# Fitting a minibinder to a helical face of cofilin

How do you grip a protein surface where greasy side chains sit among polar and charged ones? This site on Penicillium cofilin offers isoleucine, methionine and alanine along a helix, interspersed with serine and glutamine and bordered by charges. A binder must cover the nonpolar parts without stranding polar groups away from water.

The target sequence is: MSNPSGISIADECMSAFNQLRSGPEATRPKFIIYKISDNNKSVMVEETSTVKDYEFFRRKLSAAVDKDGNPAPRYAIYDMEYDLGSEGKRTKAVFVHWGPCHASIKLSMLYASSVQQFKRAFGLNVSFFADSLEELEWAVVLKEVSGGQT

The starting minibinder, 67 residues long, is: SDEEIIQAIYEFLERPDKTIEELEKMIEVLKELIIKADKAGNEDLANVYKEMLRFAKRELKKVKAAQ

Predicted structure:
Amino acid sequence: MSNPSGISIADECMSAFNQLRSGPEATRPKFIIYKISDNNKSVMVEETSTVKDYEFFRRKLSAAVDKDGNPAPRYAIYDMEYDLGSEGKRTKAVFVHWGPCHASIKLSMLYASSVQQFKRAFGLNVSFFADSLEELEWAVVLKEVSGGQT
Amino acid sequence: SDEEIIQAIYEFLERPDKTIEELEKMIEVLKELIIKADKAGNEDLANVYKEMLRFAKRELKKVKAAQ
Repeated sequence: MSNPSGISIADECMSAFNQLRSGPEATRPKFIIYKISDNNKSVMVEETSTVKDYEFFRRKLSAAVDKDGNPAPRYAIYDMEYDLGSEGKRTKAVFVHWGPCHASIKLSMLYASSVQQFKRAFGLNVSFFADSLEELEWAVVLKEVSGGQT
Repeated sequence: SDEEIIQAIYEFLERPDKTIEELEKMIEVLKELIIKADKAGNEDLANVYKEMLRFAKRELKKVKAAQ
């Protein structure tokens, strides 16, 4: 059973996030995928990518598996660019808690119990839970991110 | 305690051969626990119960389909 106060966050997790926020544009990650280690004790970086293609991110995140090859949860951050109409374009680091419905109950509970600790450590206020590809569609995510601004 | 409740529900969800009646009762228990956690502002706890609820609903669907 997970412990809400017991999971550690590896230093690389914050380093990757800082690069996403303020790194050189040519090498700045567009997204980061995080996983909890196989021993269930720490959050670590699984992948970073500079690919500016939301569908590529969506496919990568939704393809996540555990050590047995079953669907598995993840956390992720995508640097989302969106348009507020006449006010121009904005960008926002959007936190995604991916919790696919066929993931093991053990892993699903572990990620659910740890997500607020992770968000607090990174100061992430915009967050989004998804359990299906439909909930990860650009329009759905955009509505969630922009709805809180207007 | 919240930890004892979580452990008991987890052990129930891991049991093989749950009946439709048992699953329906557990689903209602989980709905109430979510409401209580939300009222207490305990988002971590509410998130755990929500995951358990989703698991129970999927299992109920499987058991009904097997009849």

All structures and binding effects described here are computed, and none is measured. Every replacement is in the binder, and each mutant is built from and compared with the best design so far, which changes only where stated.

## Gln7Lys and Glu43Asn

How would Gln7Lys and Glu43Asn change the interaction with cofilin?

Result: They are predicted to weaken it.

Glu43, on binder helix 3, rests against and hydrogen-bonds to cofilin's Gln116, which the shorter asparagine may not reach. Gln7, on helix 1, has no lasting target contact. The mutant cannot be placed reliably on cofilin, so the cause remains uncertain.

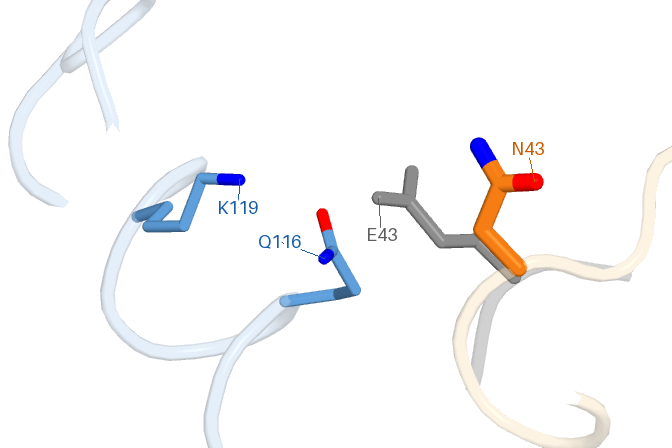
Glu43Asn is overlaid on the earlier pose, with the old side chain gray, the new one orange, and target Gln116 and Lys119 blue. Each close-up shows one of several predicted models, with close polar atoms joined by dashes; a bond that most other predictions lack is treated as absent in the text.

## Met52Arg and Arg54Leu

After Met52Arg and Arg54Leu, does the binder hold cofilin more or less avidly?

Result: Far less avidly, the prediction suggests.

On helix 3, Met52 lies against cofilin's Met109. Arg54 touches target Phe129, forms a salt bridge with Asp131 and hydrogen-bonds to the Gly99 backbone. No dependable pose emerges, plausibly because a charge enters a greasy contact while another leaves its partner.

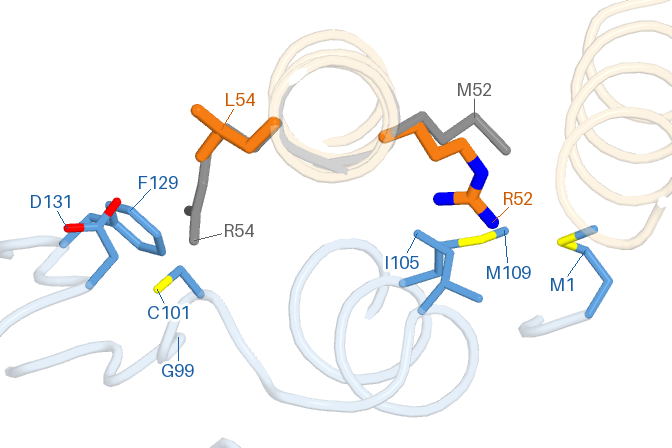
Met52Arg and Arg54Leu are overlaid on the earlier pose near target Gly99, Met109, Phe129 and Asp131.

## Glu14Tyr and Glu51Asp

Is pairing Glu14Tyr with Glu51Asp harmful or helpful?

Result: Very harmful to predicted binding.

Glu14, on helix 1, only grazes cofilin's Ile105, whereas Glu51, on helix 3, lies across target Ser108, Ala112 and Phe129. Aspartate keeps the charge but is one carbon shorter, so it may lose that packing. With the mutant's placement unresolved, the bulky tyrosine could also be responsible.

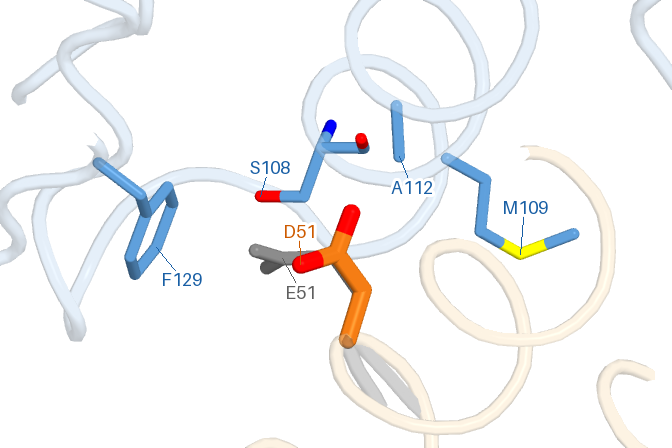
Glu51Asp is overlaid on the earlier pose beside target Ser108, Ala112 and Phe129.

## Ile6Gly and Leu13Arg

Do Ile6Gly and Leu13Arg compromise binding?

Result: Yes, predicted binding is severely compromised.

On helix 1, Ile6 brushes cofilin's Met109 and Leu13 presses against its Ile105. Glycine may loosen the helix, and arginine would bring charge to a hydrocarbon surface. Either could explain why no convincing complex appears.

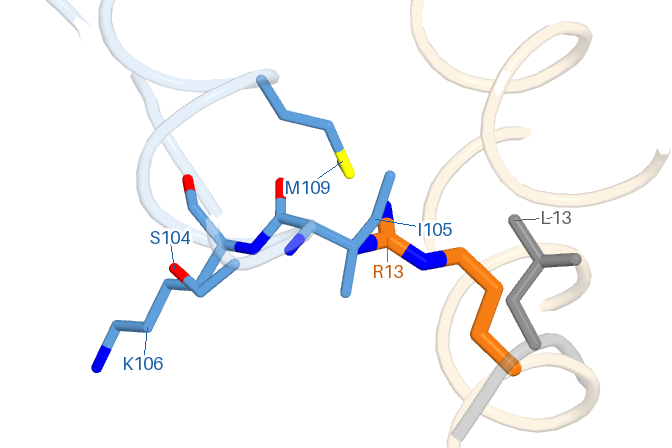
Leu13Arg is overlaid on the earlier pose near target Ile105, Lys106 and Met109.

## Glu51Leu and Phe55Ile

How would you characterise the impact of Glu51Leu and Phe55Ile on the bound state?

Result: The modelled bound state is destabilised.

Glu51 meets cofilin's Ser108, Ala112 and Phe129, while Phe55, a helical turn along, covers its Ile105. Both new side chains are nonpolar, but their branched shapes may fit differently from a flexible acid and a flat ring. Their contacts cannot be assigned reliably.

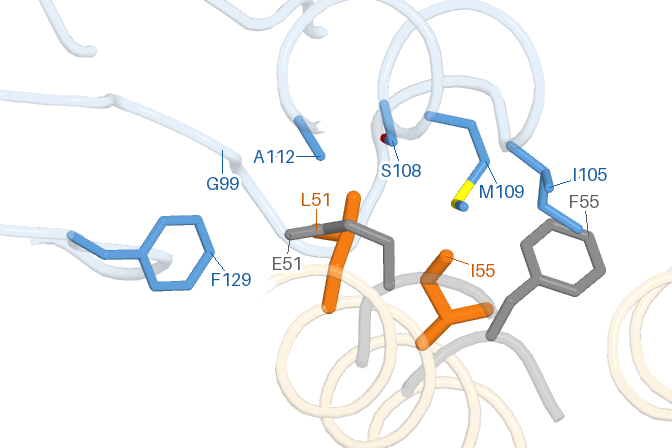
Glu51Leu and Phe55Ile appear with target Ile105, Ser108, Ala112 and Phe129.

## Leu13Ile and Arg54Gln

What would Leu13Ile and Arg54Gln do to the interaction?

Result: They would be expected to weaken it greatly.

Isoleucine shifts the branch point of the side chain touching cofilin's Ile105. Glutamine can hydrogen-bond, but it lacks Arg54's reach toward target Gly99 and Phe129 and its charge for Asp131. The pose is uncertain, but polarity alone may be insufficient at position 54.

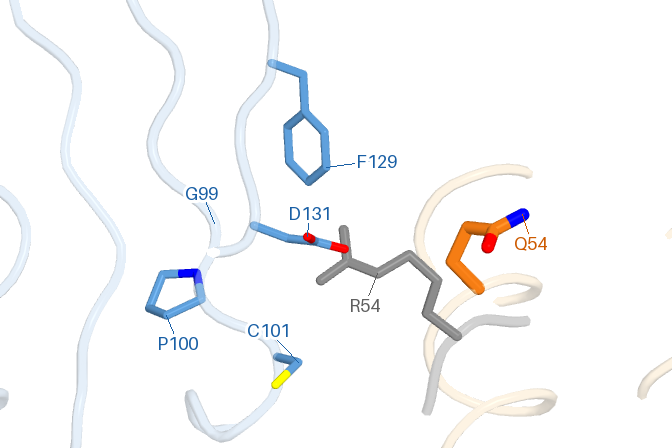
Arg54Gln is shown with target Gly99, Phe129 and Asp131.

## Thr19Ser and Met52Leu

With Thr19Ser and Met52Leu, is cofilin bound more or less avidly?

Result: Much more avidly, according to the prediction.

Leu52 sits against cofilin's Met109, just as methionine does. Leucine is less flexible and favors helices, so it may make that contact at a lower cost. Loop position 19 has no steady target contact in either form, though an indirect contribution is possible. Both replacements carry forward into the best design so far.

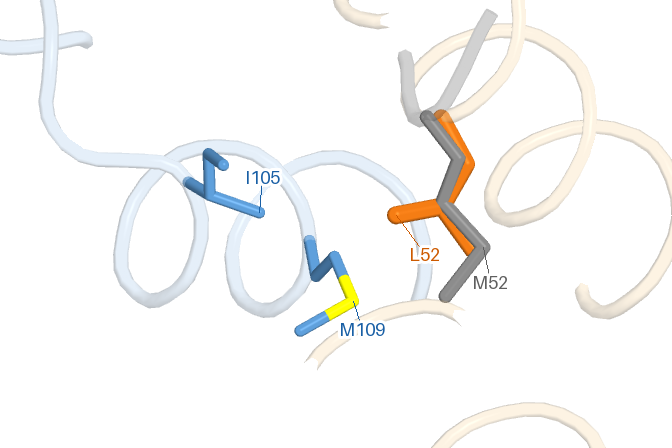
Met52Leu is shown beside target Ile105 and Met109.

## Glu51Asp and Leu52Ile

Are Glu51Asp and Leu52Ile helpful or harmful?

Result: Strongly harmful, as modelled.

Glu51 now rests on cofilin's Ser108 and Ala112, and Leu52 on its Met109. Aspartate shortens the first side chain, and isoleucine branches the second closer to the backbone. The mutant has no trustworthy pose, suggesting that shape matters here even when charge and greasiness are preserved.

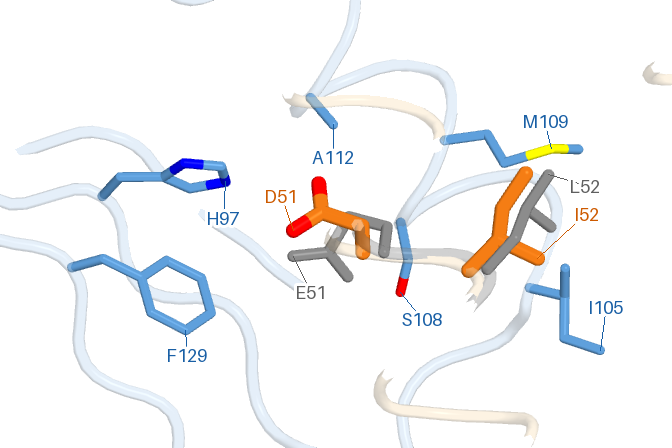
Glu51Asp and Leu52Ile are overlaid on the earlier pose near target Ser108, Met109 and Ala112.

## Asp38Ile and Leu52Met

Is binding compromised by Asp38Ile and Leu52Met?

Result: Yes, computed binding is weaker.

The restored methionine still meets cofilin's Met109, and position 38, on helix 2, makes no persistent contact before or after. The contacts alone do not explain the decline. It fits a preference for leucine at 52, although Asp38Ile prevents a clean comparison.

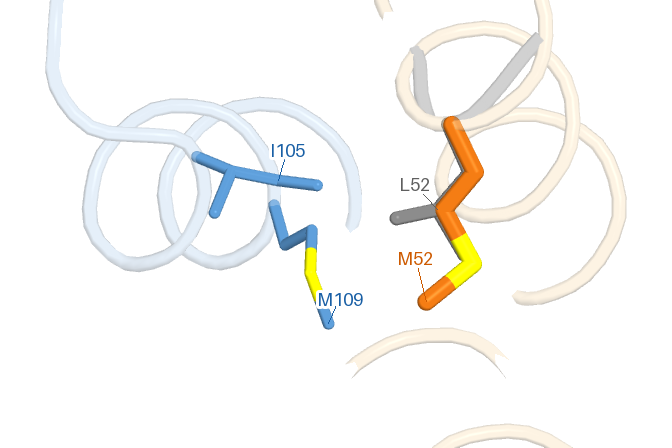
Leu52Met appears next to target Ile105 and Met109.

## Glu43Lys and Arg54Asn

What happens to the bound state with Glu43Lys and Arg54Asn?

Result: It is predicted to be heavily destabilised.

Lysine reverses the charge at 43 and cannot accept a hydrogen bond from cofilin's Gln116. Short, neutral asparagine cannot reproduce Arg54's salt bridge to target Asp131 and may miss Phe129. Both ends of the interface may suffer, though no reliable pose confirms this.

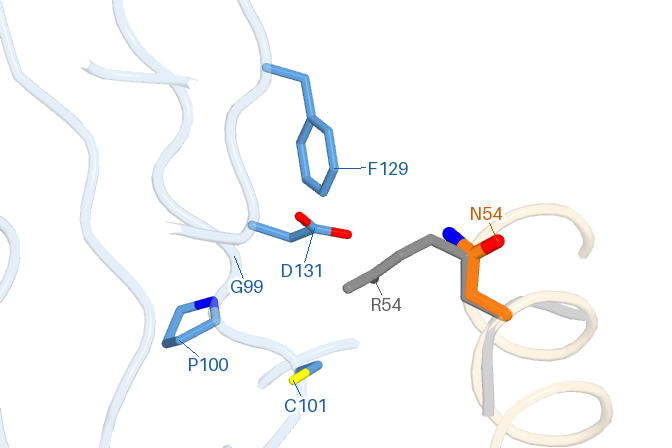
Arg54Asn is overlaid on the earlier pose near target Phe129 and Asp131.

## Glu43Lys and Phe55Met

How would Glu43Lys with Phe55Met alter the interaction?

Result: It would weaken sharply, by this prediction.

Glu43's hydrogen bond to cofilin's Gln116 is again at stake. Phe55 spans target Ile105 and Ser108, and a slender methionine may cover them less well than a broad ring. The mutant's position is unclear, and the two effects cannot be separated.

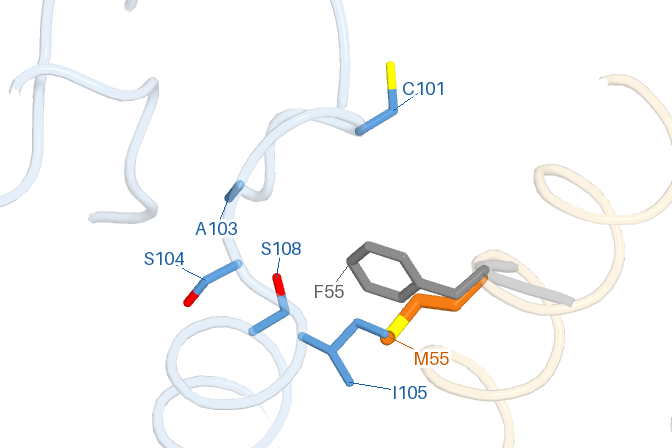
Phe55Met is overlaid on the earlier pose beside target Ile105 and Ser108.

## Tyr10Lys and Glu51Leu

After Tyr10Lys and Glu51Leu, is binding more or less avid?

Result: Far less avid in the computed comparison.

From helix 1, Tyr10 covers cofilin's Ile105, Lys106 and Met109. Lysine removes the ring and may be repelled by target Lys106. Leucine also changes the side chain facing target Ser108 and Ala112, and no settled pose shows which matters more.

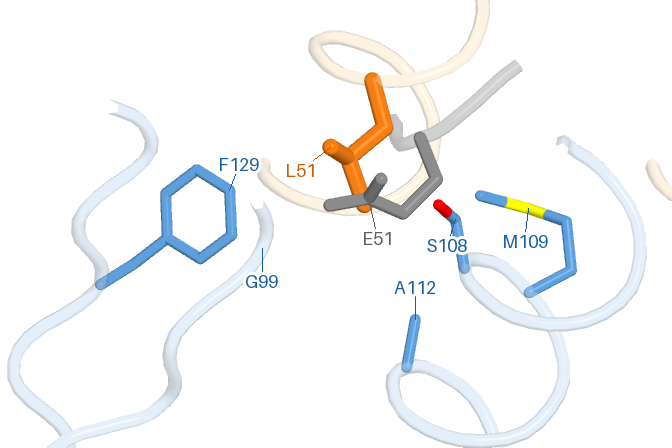
Glu51Leu is shown with target Ser108, Met109, Ala112 and Phe129.

## Ile6Val and Ile9Val

Do Ile6Val and Ile9Val harm or help?

Result: They help predicted binding.

Each trims one carbon from a helix 1 side chain. Position 6 still only skims cofilin's Met109, and position 9 remains without a steady target contact. The contacts do not explain the gain, which might reflect packing within the binder. Both valines join the best design so far.

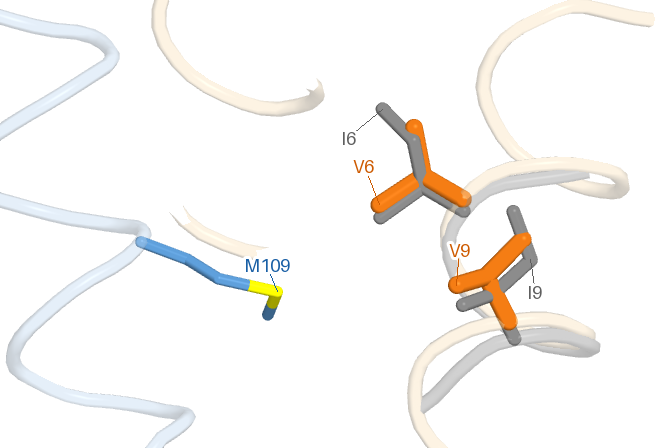
Ile6Val and Ile9Val are shown with target Met109.

## Asp44Ser and Glu51Leu

Does combining Asp44Ser with Glu51Leu compromise binding?

Result: No, predicted binding stays about the same.

Asp44, on helix 3, lightly touches cofilin's Ala112, Ser113 and Gln116, whereas serine nestles against target Ser113 and hydrogen-bonds to its backbone. Leu51 keeps glutamate's contacts with target Ser108 and Ala112 and adds Met109 and Phe129.

Elsewhere, binder Val48 gains contact with Ala112 and binder Arg54 a salt bridge to Asp131, while binder Arg58 loses its hydrogen bond to the target Cys101 backbone. Gains and costs may cancel, and this mutant is set aside.

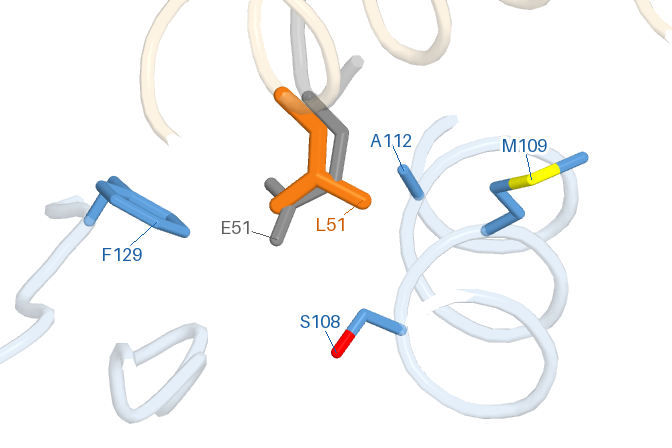
Glu51Leu appears among target Ser108, Met109, Ala112 and Phe129.

## Ile35Lys and Glu51Leu

How do Ile35Lys and Glu51Leu affect the bound state?

Result: The computed bound state is greatly destabilised.

Ile35, on helix 2, has no regular contact with cofilin, so a lysine there might act by disturbing the binder's fold. Without a credible pose, we cannot tell whether Leu51 retains glutamate's contacts with target Ser108 and Ala112.

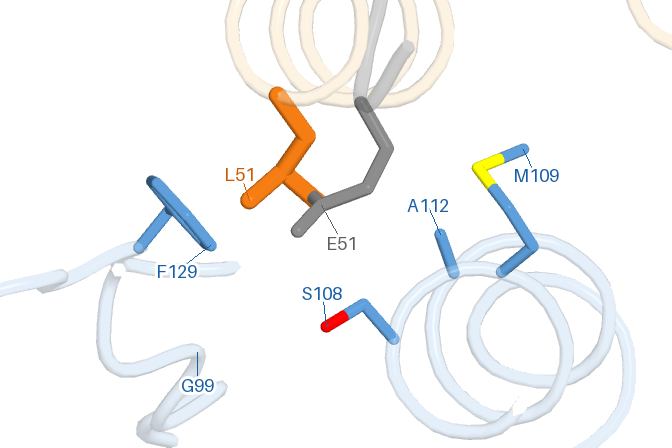
Glu51Leu is drawn with target Gly99, Ser108, Ala112 and Phe129.

## Lys36Glu and Glu51Leu

How would the interaction respond to Lys36Glu and Glu51Leu?

Result: It is predicted to become much weaker.

Position 36, on helix 2, reverses charge without engaging cofilin. The binder shifts, and residue 51 trades target Ser108 and Ala112 for Phe129. Binder Tyr10, Asn47 and Val48 lose target Lys106, Ala112 and Ser113, respectively. New contacts, including a salt bridge from binder Asp44 to Lys119, apparently fail to compensate. How Leu51 sits seems to depend on the accompanying replacement.

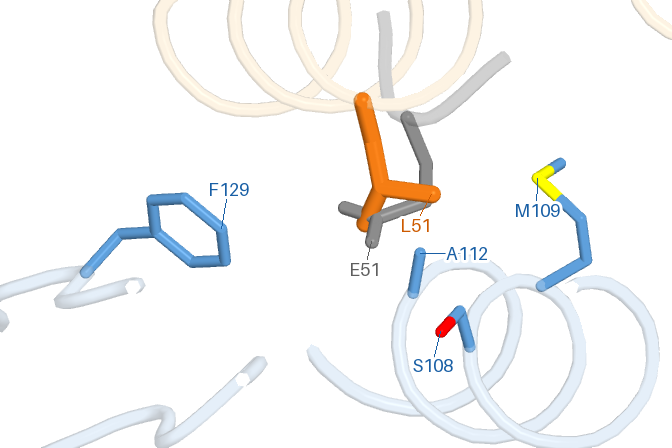
Glu51Leu is pictured with target Ser108, Ala112 and Phe129.

## Glu11Asp and Phe55Ile

Does the binder attach more or less avidly after Glu11Asp and Phe55Ile?

Result: Much less avidly, the modelling suggests.

Position 11, on helix 1, has no stable target contact either way. Phe55 covers cofilin's Ile105 and Ser108, but Ile55 meets Ser108 and Met109 in a shifted pose. Binder Tyr10 loses target Ile105 and Lys106, while binder Asp44 gains a salt bridge to Arg120. The ring at 55 may help keep the binder aligned over Ile105.

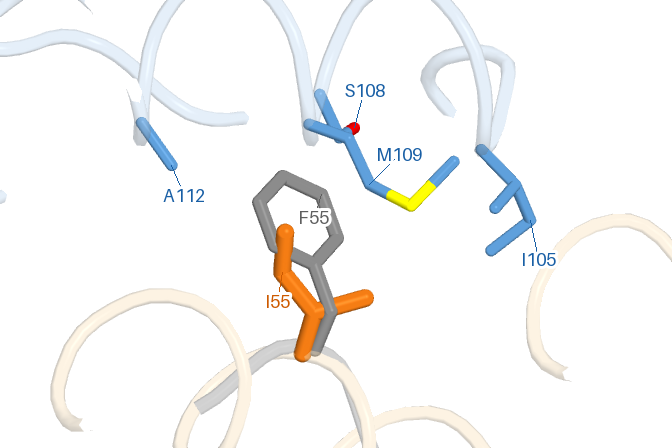
Phe55Ile is shown with target Ile105, Ser108 and Met109, the old binder overlaid on the new pose.

## Glu28Ala and Asp44Ser

Is Glu28Ala with Asp44Ser harmful or helpful?

Result: Helpful, the prediction indicates.

Serine again replaces aspartate's glancing contacts with packing on cofilin's Ser113 and a hydrogen bond to its backbone, although binder Arg58 loses its bond to the target Cys101 backbone. A small, neutral hydroxyl may approach this surface more easily than a carboxylate. Position 28, on helix 2, stays off the interface, but alanine could contribute by steadying the helix. Both replacements are kept.

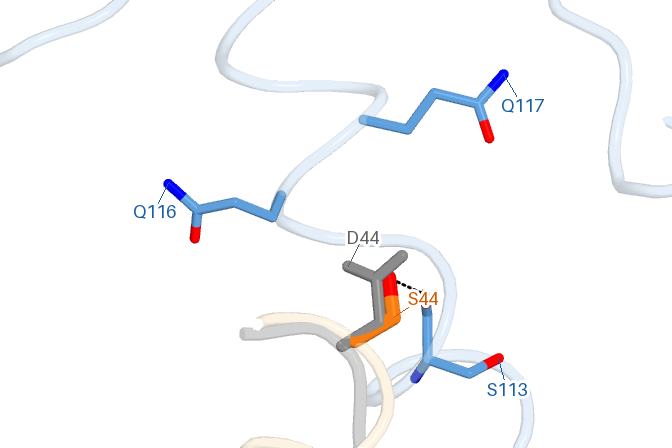
Asp44Ser is shown with target Ser113, Gln116 and Gln117.

## The final design and what cofilin asks of it

The best design overall carries Ile6Val, Ile9Val, Thr19Ser, Glu28Ala, Asp44Ser and Met52Leu. It is predicted to bind far better than the starting design, and its interface is modelled with confidence.

Its sequence is: SDEEIVQAVYEFLERPDKSIEELEKMIAVLKELIIKADKAGNESLANVYKELLRFAKRELKKVKAAQ

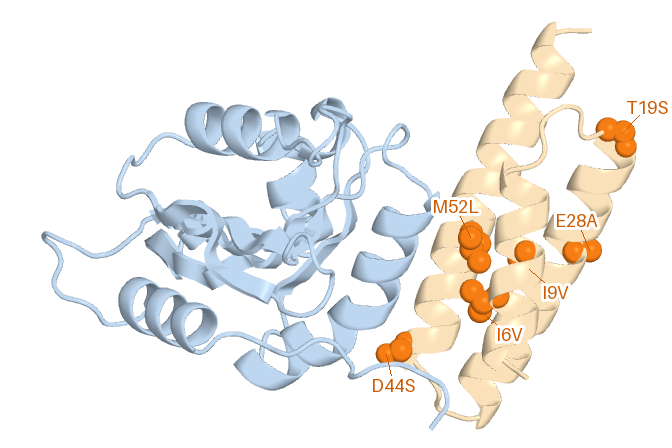
The final complex shows cofilin in pale blue and the binder in pale orange, with side chains that differ from the start as orange spheres.

The predictions favor a closely fitted nonpolar centre. Aromatic rings at binder positions 10 and 55 cover cofilin's Ile105, while compact aliphatic side chains, Val48 and Leu52, meet its Met109. Binder Asn47 rests on target Ala112, and Glu51 on Ser108 and Ala112.

Around that centre, they favor polar side chains of suitable length. At one end, the binder's small Ser44 bonds to the target Ser113 backbone, and its acidic Glu43 touches Gln116 and pairs with Arg120. At the other, binder Arg54 lies against target Phe129, while binder Arg58 touches Cys101 and now supplies the salt bridge to Asp131.

They disfavor mutants that put positive charge at 10, 13, 43 or 52, shorten Glu51 to aspartate, replace Arg54 or remove the Phe55 ring. Leucine at 51 breaks even only alongside Ser44, despite adding contacts there. Because the replacements come in pairs, each preference is an inference, but together they point to matching this surface's shape and charges over simply making the binder greasier.